Biochemist: What surface does the binder cover? The target is an Hpt domain-containing protein from Nocardioides, and the binder is a nanobody, numbered sequentially along its chain.

Target: MEAVDRAVLERLADELGDHEAVVEIVRGYLDLLPSRLDELDIDPATETGDEATRPRRLAAHTLKSGAMLLGASALAGAAEQVEHGGGSVEAVRVEARSAARDWRRWLANALARNPRHQ

Starting nanobody: QVQLVESGGGLVQPGGSLRLSCAASGIIFSPLLVGWYRQAPGKQRELVARSINPTTIKYADSVKGRFTISRDNDKSTVYLQMNSLKPEDTAVYYCNILAWSKSTGSGEVSWGQGTQVTVSS

Predicted starting complex, target first:
Amino acid sequence: MEAVDRAVLERLADELGDHEAVVEIVRGYLDLLPSRLDELDIDPATETGDEATRPRRLAAHTLKSGAMLLGASALAGAAEQVEHGGGSVEAVRVEARSAARDWRRWLANALARNPRHQ
Amino acid sequence: QVQLVESGGGLVQPGGSLRLSCAASGIIFSPLLVGWYRQAPGKQRELVARSINPTTIKYADSVKGRFTISRDNDKSTVYLQMNSLKPEDTAVYYCNILAWSKSTGSGEVSWGQGTQVTVSS
């Protein structure tokens, strides 16, 4: 079962007329993914109320938005649950690992089709 | 839905300068990608410049050193400064933005209507 809908990535490339741009976007998201996931684990014990959970909600929102953009609907759904105070950070990490595997596979296939564009 | 309006095109002599503007409306404070593309009569649209975050910028070889893409987040505007213009720069210039769309729940590419740049004696 694919975690990333490749048709979403190909649609963006077609709409931009610029496949390399989508390759660069996917690479950038993957590069930041570990730090975004770590932001979900920030302990709010020293703060109260909405300020205590704001960093987690913002990190979850960022993960959700990027996942939706790049075709990872299961990751986006898991991140949305955390954004709204539910779900689990572990569920987000599981979906992120699956999406990252599929994004890396897509990148490898894109480079194999056009090796000069490395 | 994001709407983009280009301006700043016109007729200029070789060696001259123009500054194109692309004003965005809607809720796009920090788009993931902003770009300028151009299309001359009888040719395919080609990349001129794109920015994927403030530090990842690509220029077409034919414009390197002469054109500069930039952003003004306070004005939701993207610019293309074009210096040392040549007749081969004559084209319709389009801006685009890739940003997350709340209304569709997904990534959305938006294009402007285009602005004519003519470089002629």
């Amino acid at each position: 079962m694919e975690a990333v809908d490749r048709a979403v990535l190909e649609r963006l490339a077609d709409e931009l007329g610029d496949h390399e741009a989508v390759v660069e976007i996917v690479r950038g998201y993957l590069d930041l993914l570990p730090s975004r996931l770590d932001e979900l684990d920030i302990d709010p014990a020293t703060e109260t109320g909405d300020e205590a959970t704001r960093p987690r909600r913002l990190a979850a929102h960022t993960l959700k938005s990027g996942a939706m953009l790049l075709g990872a609907s299961a990751l986006a759904g898991a991140a949305e649950q955390v954004e709204h105070g539910g779900g689990s950070v572990e569920a987000v990490r599981v979906e992120a690992r699956s999406a990252a595997r599929d994004w890396r596979r897509w990148l490898a296939n894109a480079l194999a089709r056009n090796p000069r564009h490395q | 839905q994001v709407q983009l309006v280009e301006s700043g095109g016109g007729l200029v002599q070789p060696g001259g300068s123009l500054r194109l503007s692309c004003a965005a409306s809607g809720i796009i404070f920090s788009p993931l990608l902003v770009g300028w593309y151009r299309q001359a009569p009888g040719k395919q649209r080609e990349l001129v410049a794109r920015s994927i975050n403030p530090t990842t910028i690509k220029y077409a070889d034919s414009v390197k050193g002469r054109f500069t893409i930039s952003r003004d987040n306070d004005k939701s505007t993207v610019y293309l400064q074009m210096n040392s213009l040549k007749p081969e720069d004559t084209a319709v210039y389009y801006c685009n933005i890739l940003a997350w769309s709340k209304s569709t729940g997904s990534g959305e590419v938006s294009w402007g209507q285009g602005t004519q740049v003519t470089v002629s004696s």

Structural biologist: A mostly helical surface, where the target's hydrophobic L16, I25, M68 and L69 lie alongside acidic E15, D18, E20 and E24. The structures are models, and every effect on binding is a prediction drawn from them. Each design is compared with the template, the best design so far.

Biochemist: What does L33I+S106N do, in CDR1 and CDR3?

Structural biologist: Predicted affinity decreases. Binder residue 33 moves from the target's L16 to I25, while the binder's L32 loses its hold on I25. Residue 106 is peripheral either way. Isoleucine's branch near the backbone may disturb the packing, though the edits aren't separated.

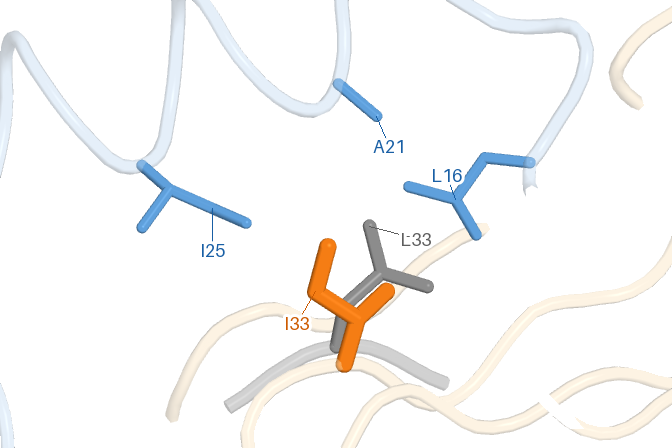
L33I near target L16 and I25, with the old side chain gray, the new one orange and target residues blue. The close-ups each come from a single predicted structure, whose polar contacts are dashed; the discussion ignores those that don't recur across predictions.

Biochemist: And P31I+I52Y, in CDR1 and CDR2?

Structural biologist: The modelled interface improves, and this becomes the template. The binder's Y52 keeps isoleucine's packing on target E24 and I25 and also reaches G28, where the lack of a side chain may leave room for a ring. Residue 31 makes no lasting contact. Elsewhere, binder N96 gains a hydrogen bond to the backbone of target L16, while binder L33 leaves that residue.

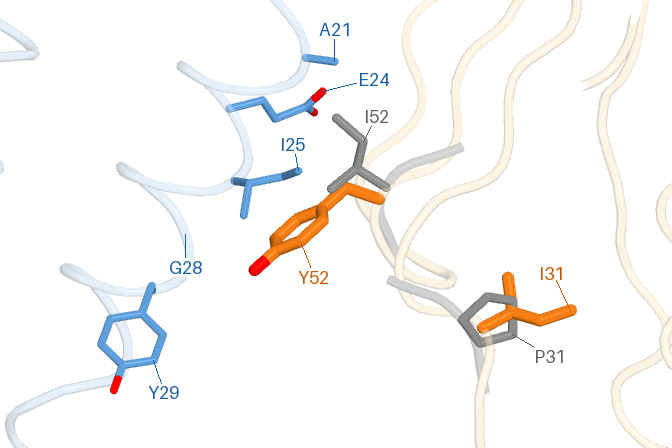
P31I+I52Y, with target E24, I25 and G28.

Biochemist: How about V34G in CDR1 with K58R in CDR2?

Structural biologist: V34G+K58R is favored by the calculation, and both edits carry forward. The contacts don't explain why. Binder residue 34 has no consistent target contact, and residue 58 trades a salt bridge with target E20 for a glancing approach to E24.

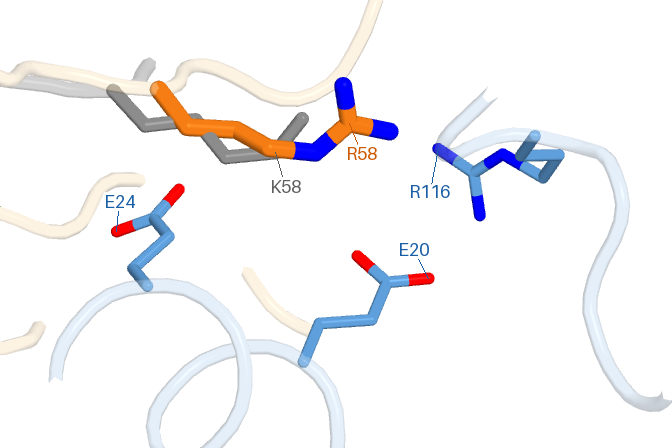
K58R, with target E20 and E24.

Biochemist: What happens with R50G+Y52T, both in CDR2?

Structural biologist: It is strongly disfavored by the calculation, with no reliable placement of the binder. In the template, binder R50 forms salt bridges with target D18 and E24 and rests against E20 and A21. Binder Y52 adds packing and a hydrogen bond to the backbone of target I25. Glycine and threonine probably remove too much charge and surface.

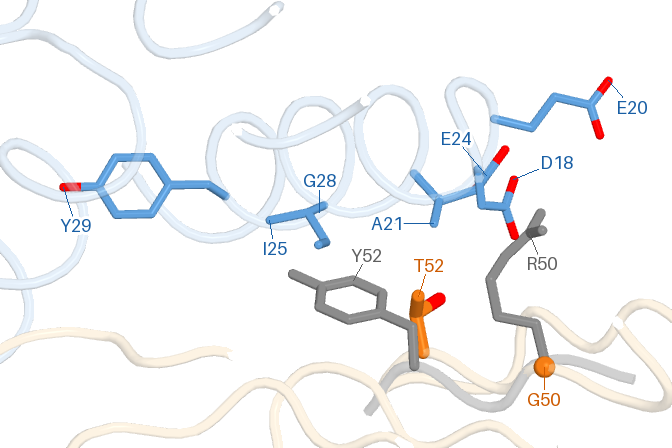
R50G+Y52T, with target D18, E24 and I25.

Biochemist: And R50N+Y52E+V109E, which extends into CDR3?

Structural biologist: Predicted affinity decreases sharply, and the docking is again uncertain. The binder loses R50's charge and gains acids where Y52 lay on target E24 and V109 on target E15 and L16. Repulsion from this acidic surface is a plausible cause.

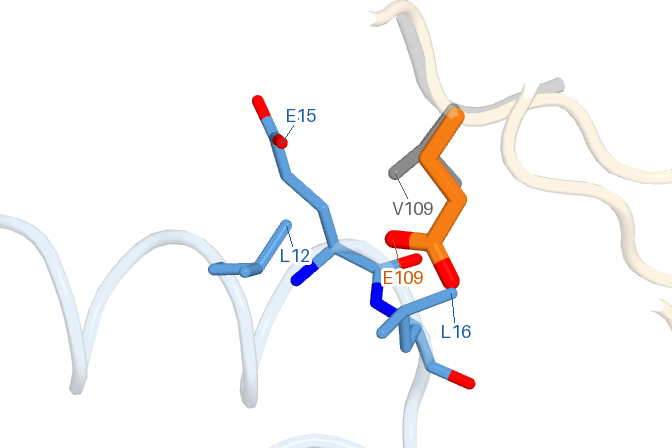
V109E overlaid on the template's pose, with target L12, E15 and L16.

Biochemist: What about F29E+Y52L+W100F, one edit in each CDR?

Structural biologist: That is predicted to bind more tightly and becomes the template. Binder F29 had no stable contact, whereas E29 packs against target H61 and hydrogen-bonds to it. Binder L52 retains target E24 and I25 but gives up G28 and the backbone hydrogen bond, and binder R50 stops touching target E20. The binder's F100 covers target S65 and L69 as tryptophan did. The new histidine contact may explain the gain, but it isn't isolated.

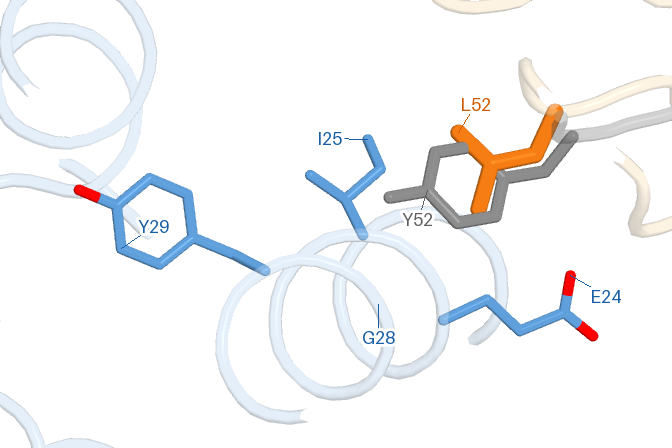
Y52L, with target E24, I25 and G28.

Biochemist: How does R50K+L52R fare?

Structural biologist: It is computed to be highly unfavorable, and no dependable pose emerges. Lysine keeps the charge of binder R50, but may not span target D18 and E24 as arginine's broad guanidinium group does. The other edit puts a charge where leucine covered the target's hydrophobic I25.

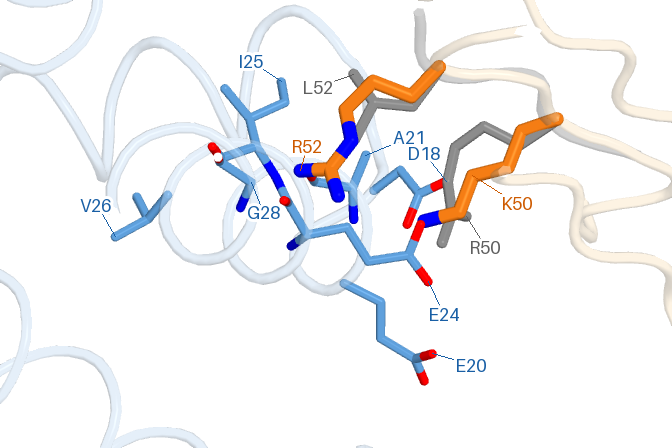
R50K+L52R overlaid on the template's pose, with target D18, E24 and I25.

Biochemist: And L33I+L52Y+G107S, across the three loops?

Structural biologist: The modelled interface deteriorates greatly. Binder residue 33 stays on target I25, and residue 107 still only grazes target L69. The binder's Y52 regains its hydrogen bond to the I25 backbone but loses leucine's packing on target E24. These small shifts hardly explain the drop, and since tyrosine served in earlier templates, context or the other edits probably matter.

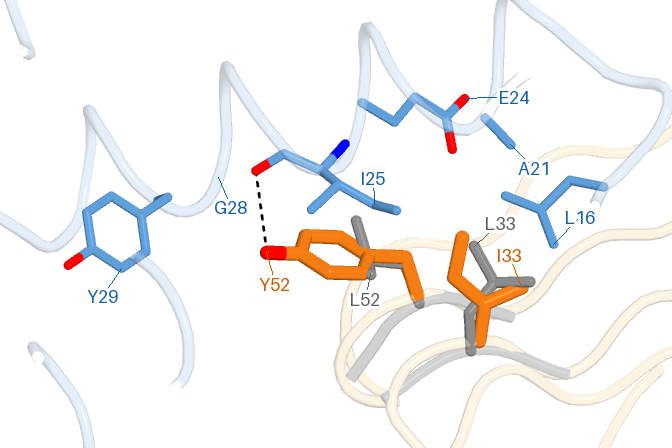
L33I+L52Y, with target L16, E24 and I25.

Biochemist: What comes of L32G+R50A+R58Y, in CDR1 and CDR2?

Structural biologist: It is predicted to bind far more weakly, with no trustworthy pose. Binder L32 had packed on target I25, and in this template both binder R50 and R58 form salt bridges with target E24. Losing that packing and both positive charges likely leaves too little to orient the nanobody.

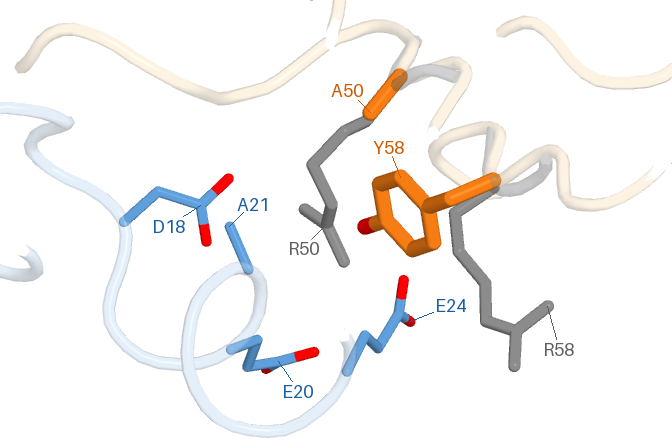
R50A+R58Y overlaid on the template's pose, with target D18, E20 and E24.

Biochemist: And R50K with L98N in CDR3?

Structural biologist: R50K+L98N is heavily disfavored by the calculation, and the binder's position is unresolved. Besides changing the arginine that pairs with target D18 and E24, it puts a polar amide where binder L98 lay against target L12 and L69. Asparagine is a poor chemical match for leucines, but either edit could be responsible.

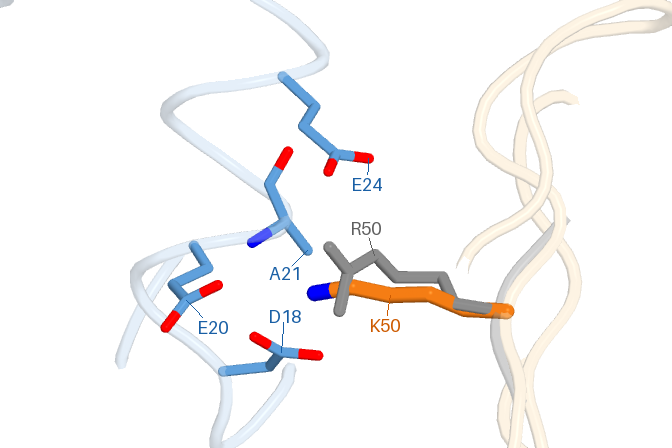
R50K overlaid on the template's pose, with target D18, A21 and E24.

Biochemist: What does L52F+G107V give, in CDR2 and CDR3?

Structural biologist: Predicted affinity decreases steeply. Binder F52 keeps target I25 but loses E24, and binder V107 presses on target L69, which glycine only brushed. The pose shifts: binder F100 leaves target S65 and L69 for M68, binder L32 meets target S65, and binder N96 loses its hydrogen bond. The added bulk may displace better contacts than it makes.

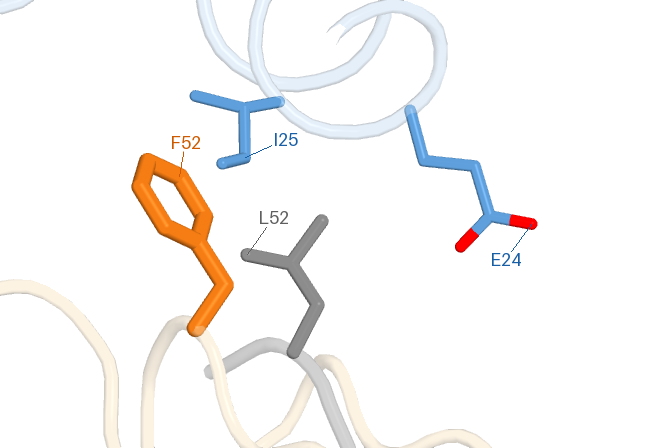
L52F, with target E24 and I25.

Biochemist: How about L98V+G105W, both in CDR3?

Structural biologist: That is computed to be very unfavorable. The binder's shorter V98 keeps target L69 but exchanges L12 for L16. Binder residue 105, previously skimming target S65, now packs on H61, and N96's hydrogen bond disappears. Hydrophobic character alone apparently isn't enough, and side-chain size may matter at either position.

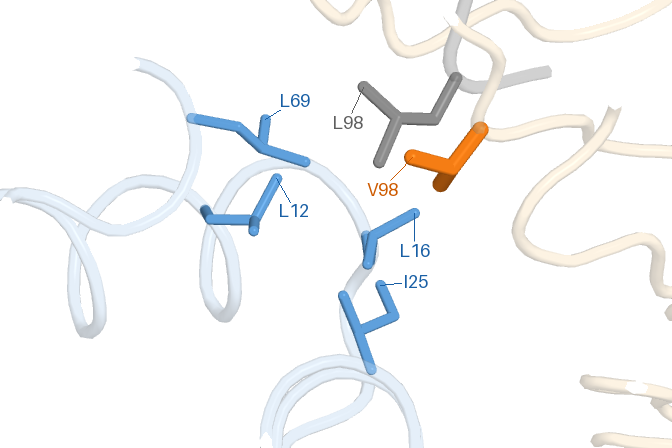
L98V, with target L12, L16 and L69.

Biochemist: And N96I+L98R+F100E, in the same loop?

Structural biologist: The modelled interface deteriorates. Binder I96 cannot make asparagine's hydrogen bond to the target's L16 backbone. Binder R98 still packs on target L12 and L69 but brings a like charge near target R11, and binder residue 100 moves from target S65 and L69 to M68. The pose shifts, separating binder E29 from target H61 and rearranging CDR1's packing. Charges seem ill suited to this hydrophobic patch.

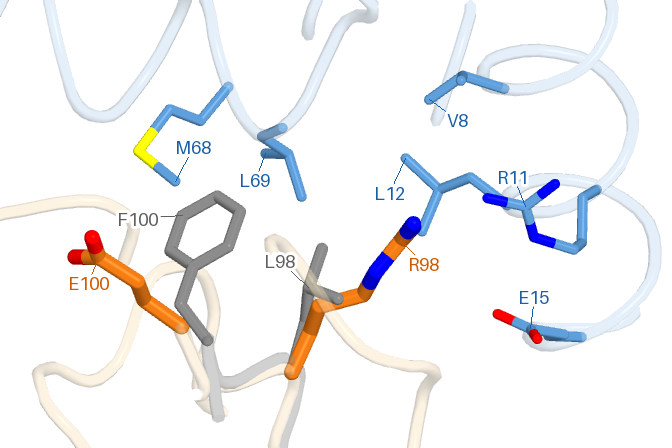
L98R+F100E, with the template overlaid on the new pose, near target R11, M68 and L69.

Biochemist: What is the effect of L52D+F100I?

Structural biologist: It is predicted to bind more weakly. Binder D52 replaces packing on target E24 and I25 with a negative charge beside E24. Binder I100 scarcely reaches target S65 and lacks the ring's contact with L69. Binder P54 picks up the target's L32, apparently without compensating.

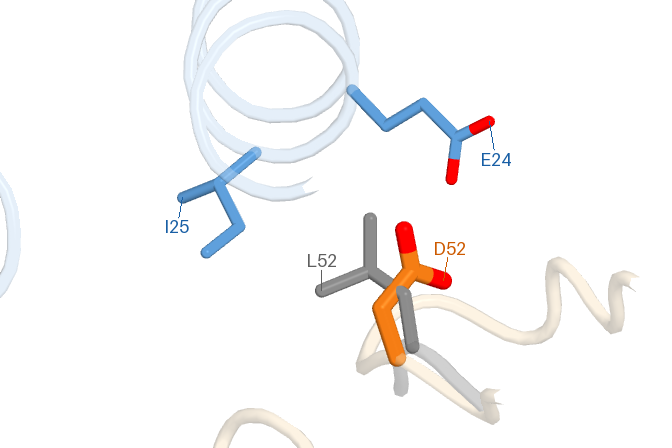
L52D, with target E24 and I25.

Biochemist: And L32F+N96A, in CDR1 and CDR3?

Structural biologist: Predicted affinity decreases. Binder residue 32 leaves target I25 for S65, G66 and L69, while binder F100 slips from target L69 to M68. Binder A96 loses the backbone hydrogen bond to target L16, although binder L33 and Y37 now pack there. The two rings may compete for space, or the missing bond may be the cost.

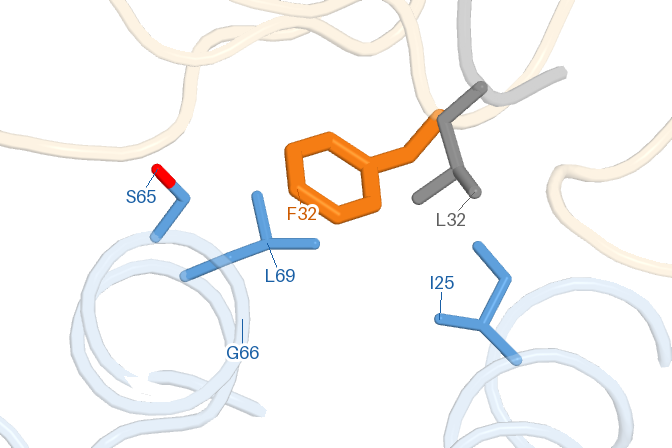
L32F, with target I25, S65, G66 and L69.

Biochemist: What about L33Q+S106T, also in CDR1 and CDR3?

Structural biologist: The modelled interface deteriorates badly. Binder Q33 still meets target I25, and residue 106 remains at the fringe of target M68. However, binder R50 loses both salt bridges and binder L52 loses target I25. A polar group against that isoleucine may unsettle the neighboring contacts.

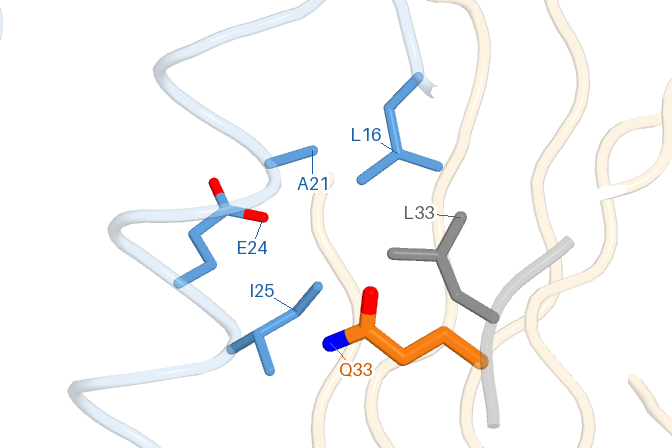
L33Q, with target L16, E24 and I25.

Biochemist: Which design is best overall?

Structural biologist: The template carrying F29E+P31I+V34G+I52L+K58R+W100F. It is predicted to bind far more tightly than the starting nanobody, with a confidently modelled interface.

Its sequence: QVQLVESGGGLVQPGGSLRLSCAASGIIESILLGGWYRQAPGKQRELVARSLNPTTIRYADSVKGRFTISRDNDKSTVYLQMNSLKPEDTAVYYCNILAFSKSTGSGEVSWGQGTQVTVSS

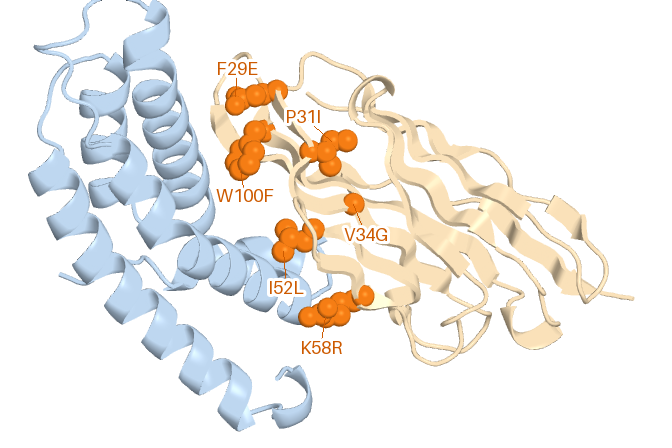
The final complex, with the target pale blue, the binder pale orange and side chains that differ from the start as orange spheres.

Biochemist: So what does this target want from a binder?

Structural biologist: The predictions favor positive charge facing its acids, with hydrophobic packing alongside. Binder R50 bridges target D18 and E24, supported by Y37 at D18 and R58 at E24. Every design replacing R50 loses a reliable pose, even with lysine, though each carries other edits too.

Leucines at binder positions 32, 33 and 52 cover target I25, and tyrosine can serve at 52 in some contexts. Binder L98 and F100 cover target L12, S65 and L69, while binder V109 and W111 lie against target E15 and L16. Hydrogen bonds complete the interface, from binder E29 to target H61 and from binder N96 to the target's L16 backbone.

Because the edits come in groups, individual contributions remain inferences. The predictions argue against acids facing target E15 or E24, polar or charged replacements in the hydrophobic patch, isoleucine at binder position 33, and extra bulk at binder positions 32, 105 and 107.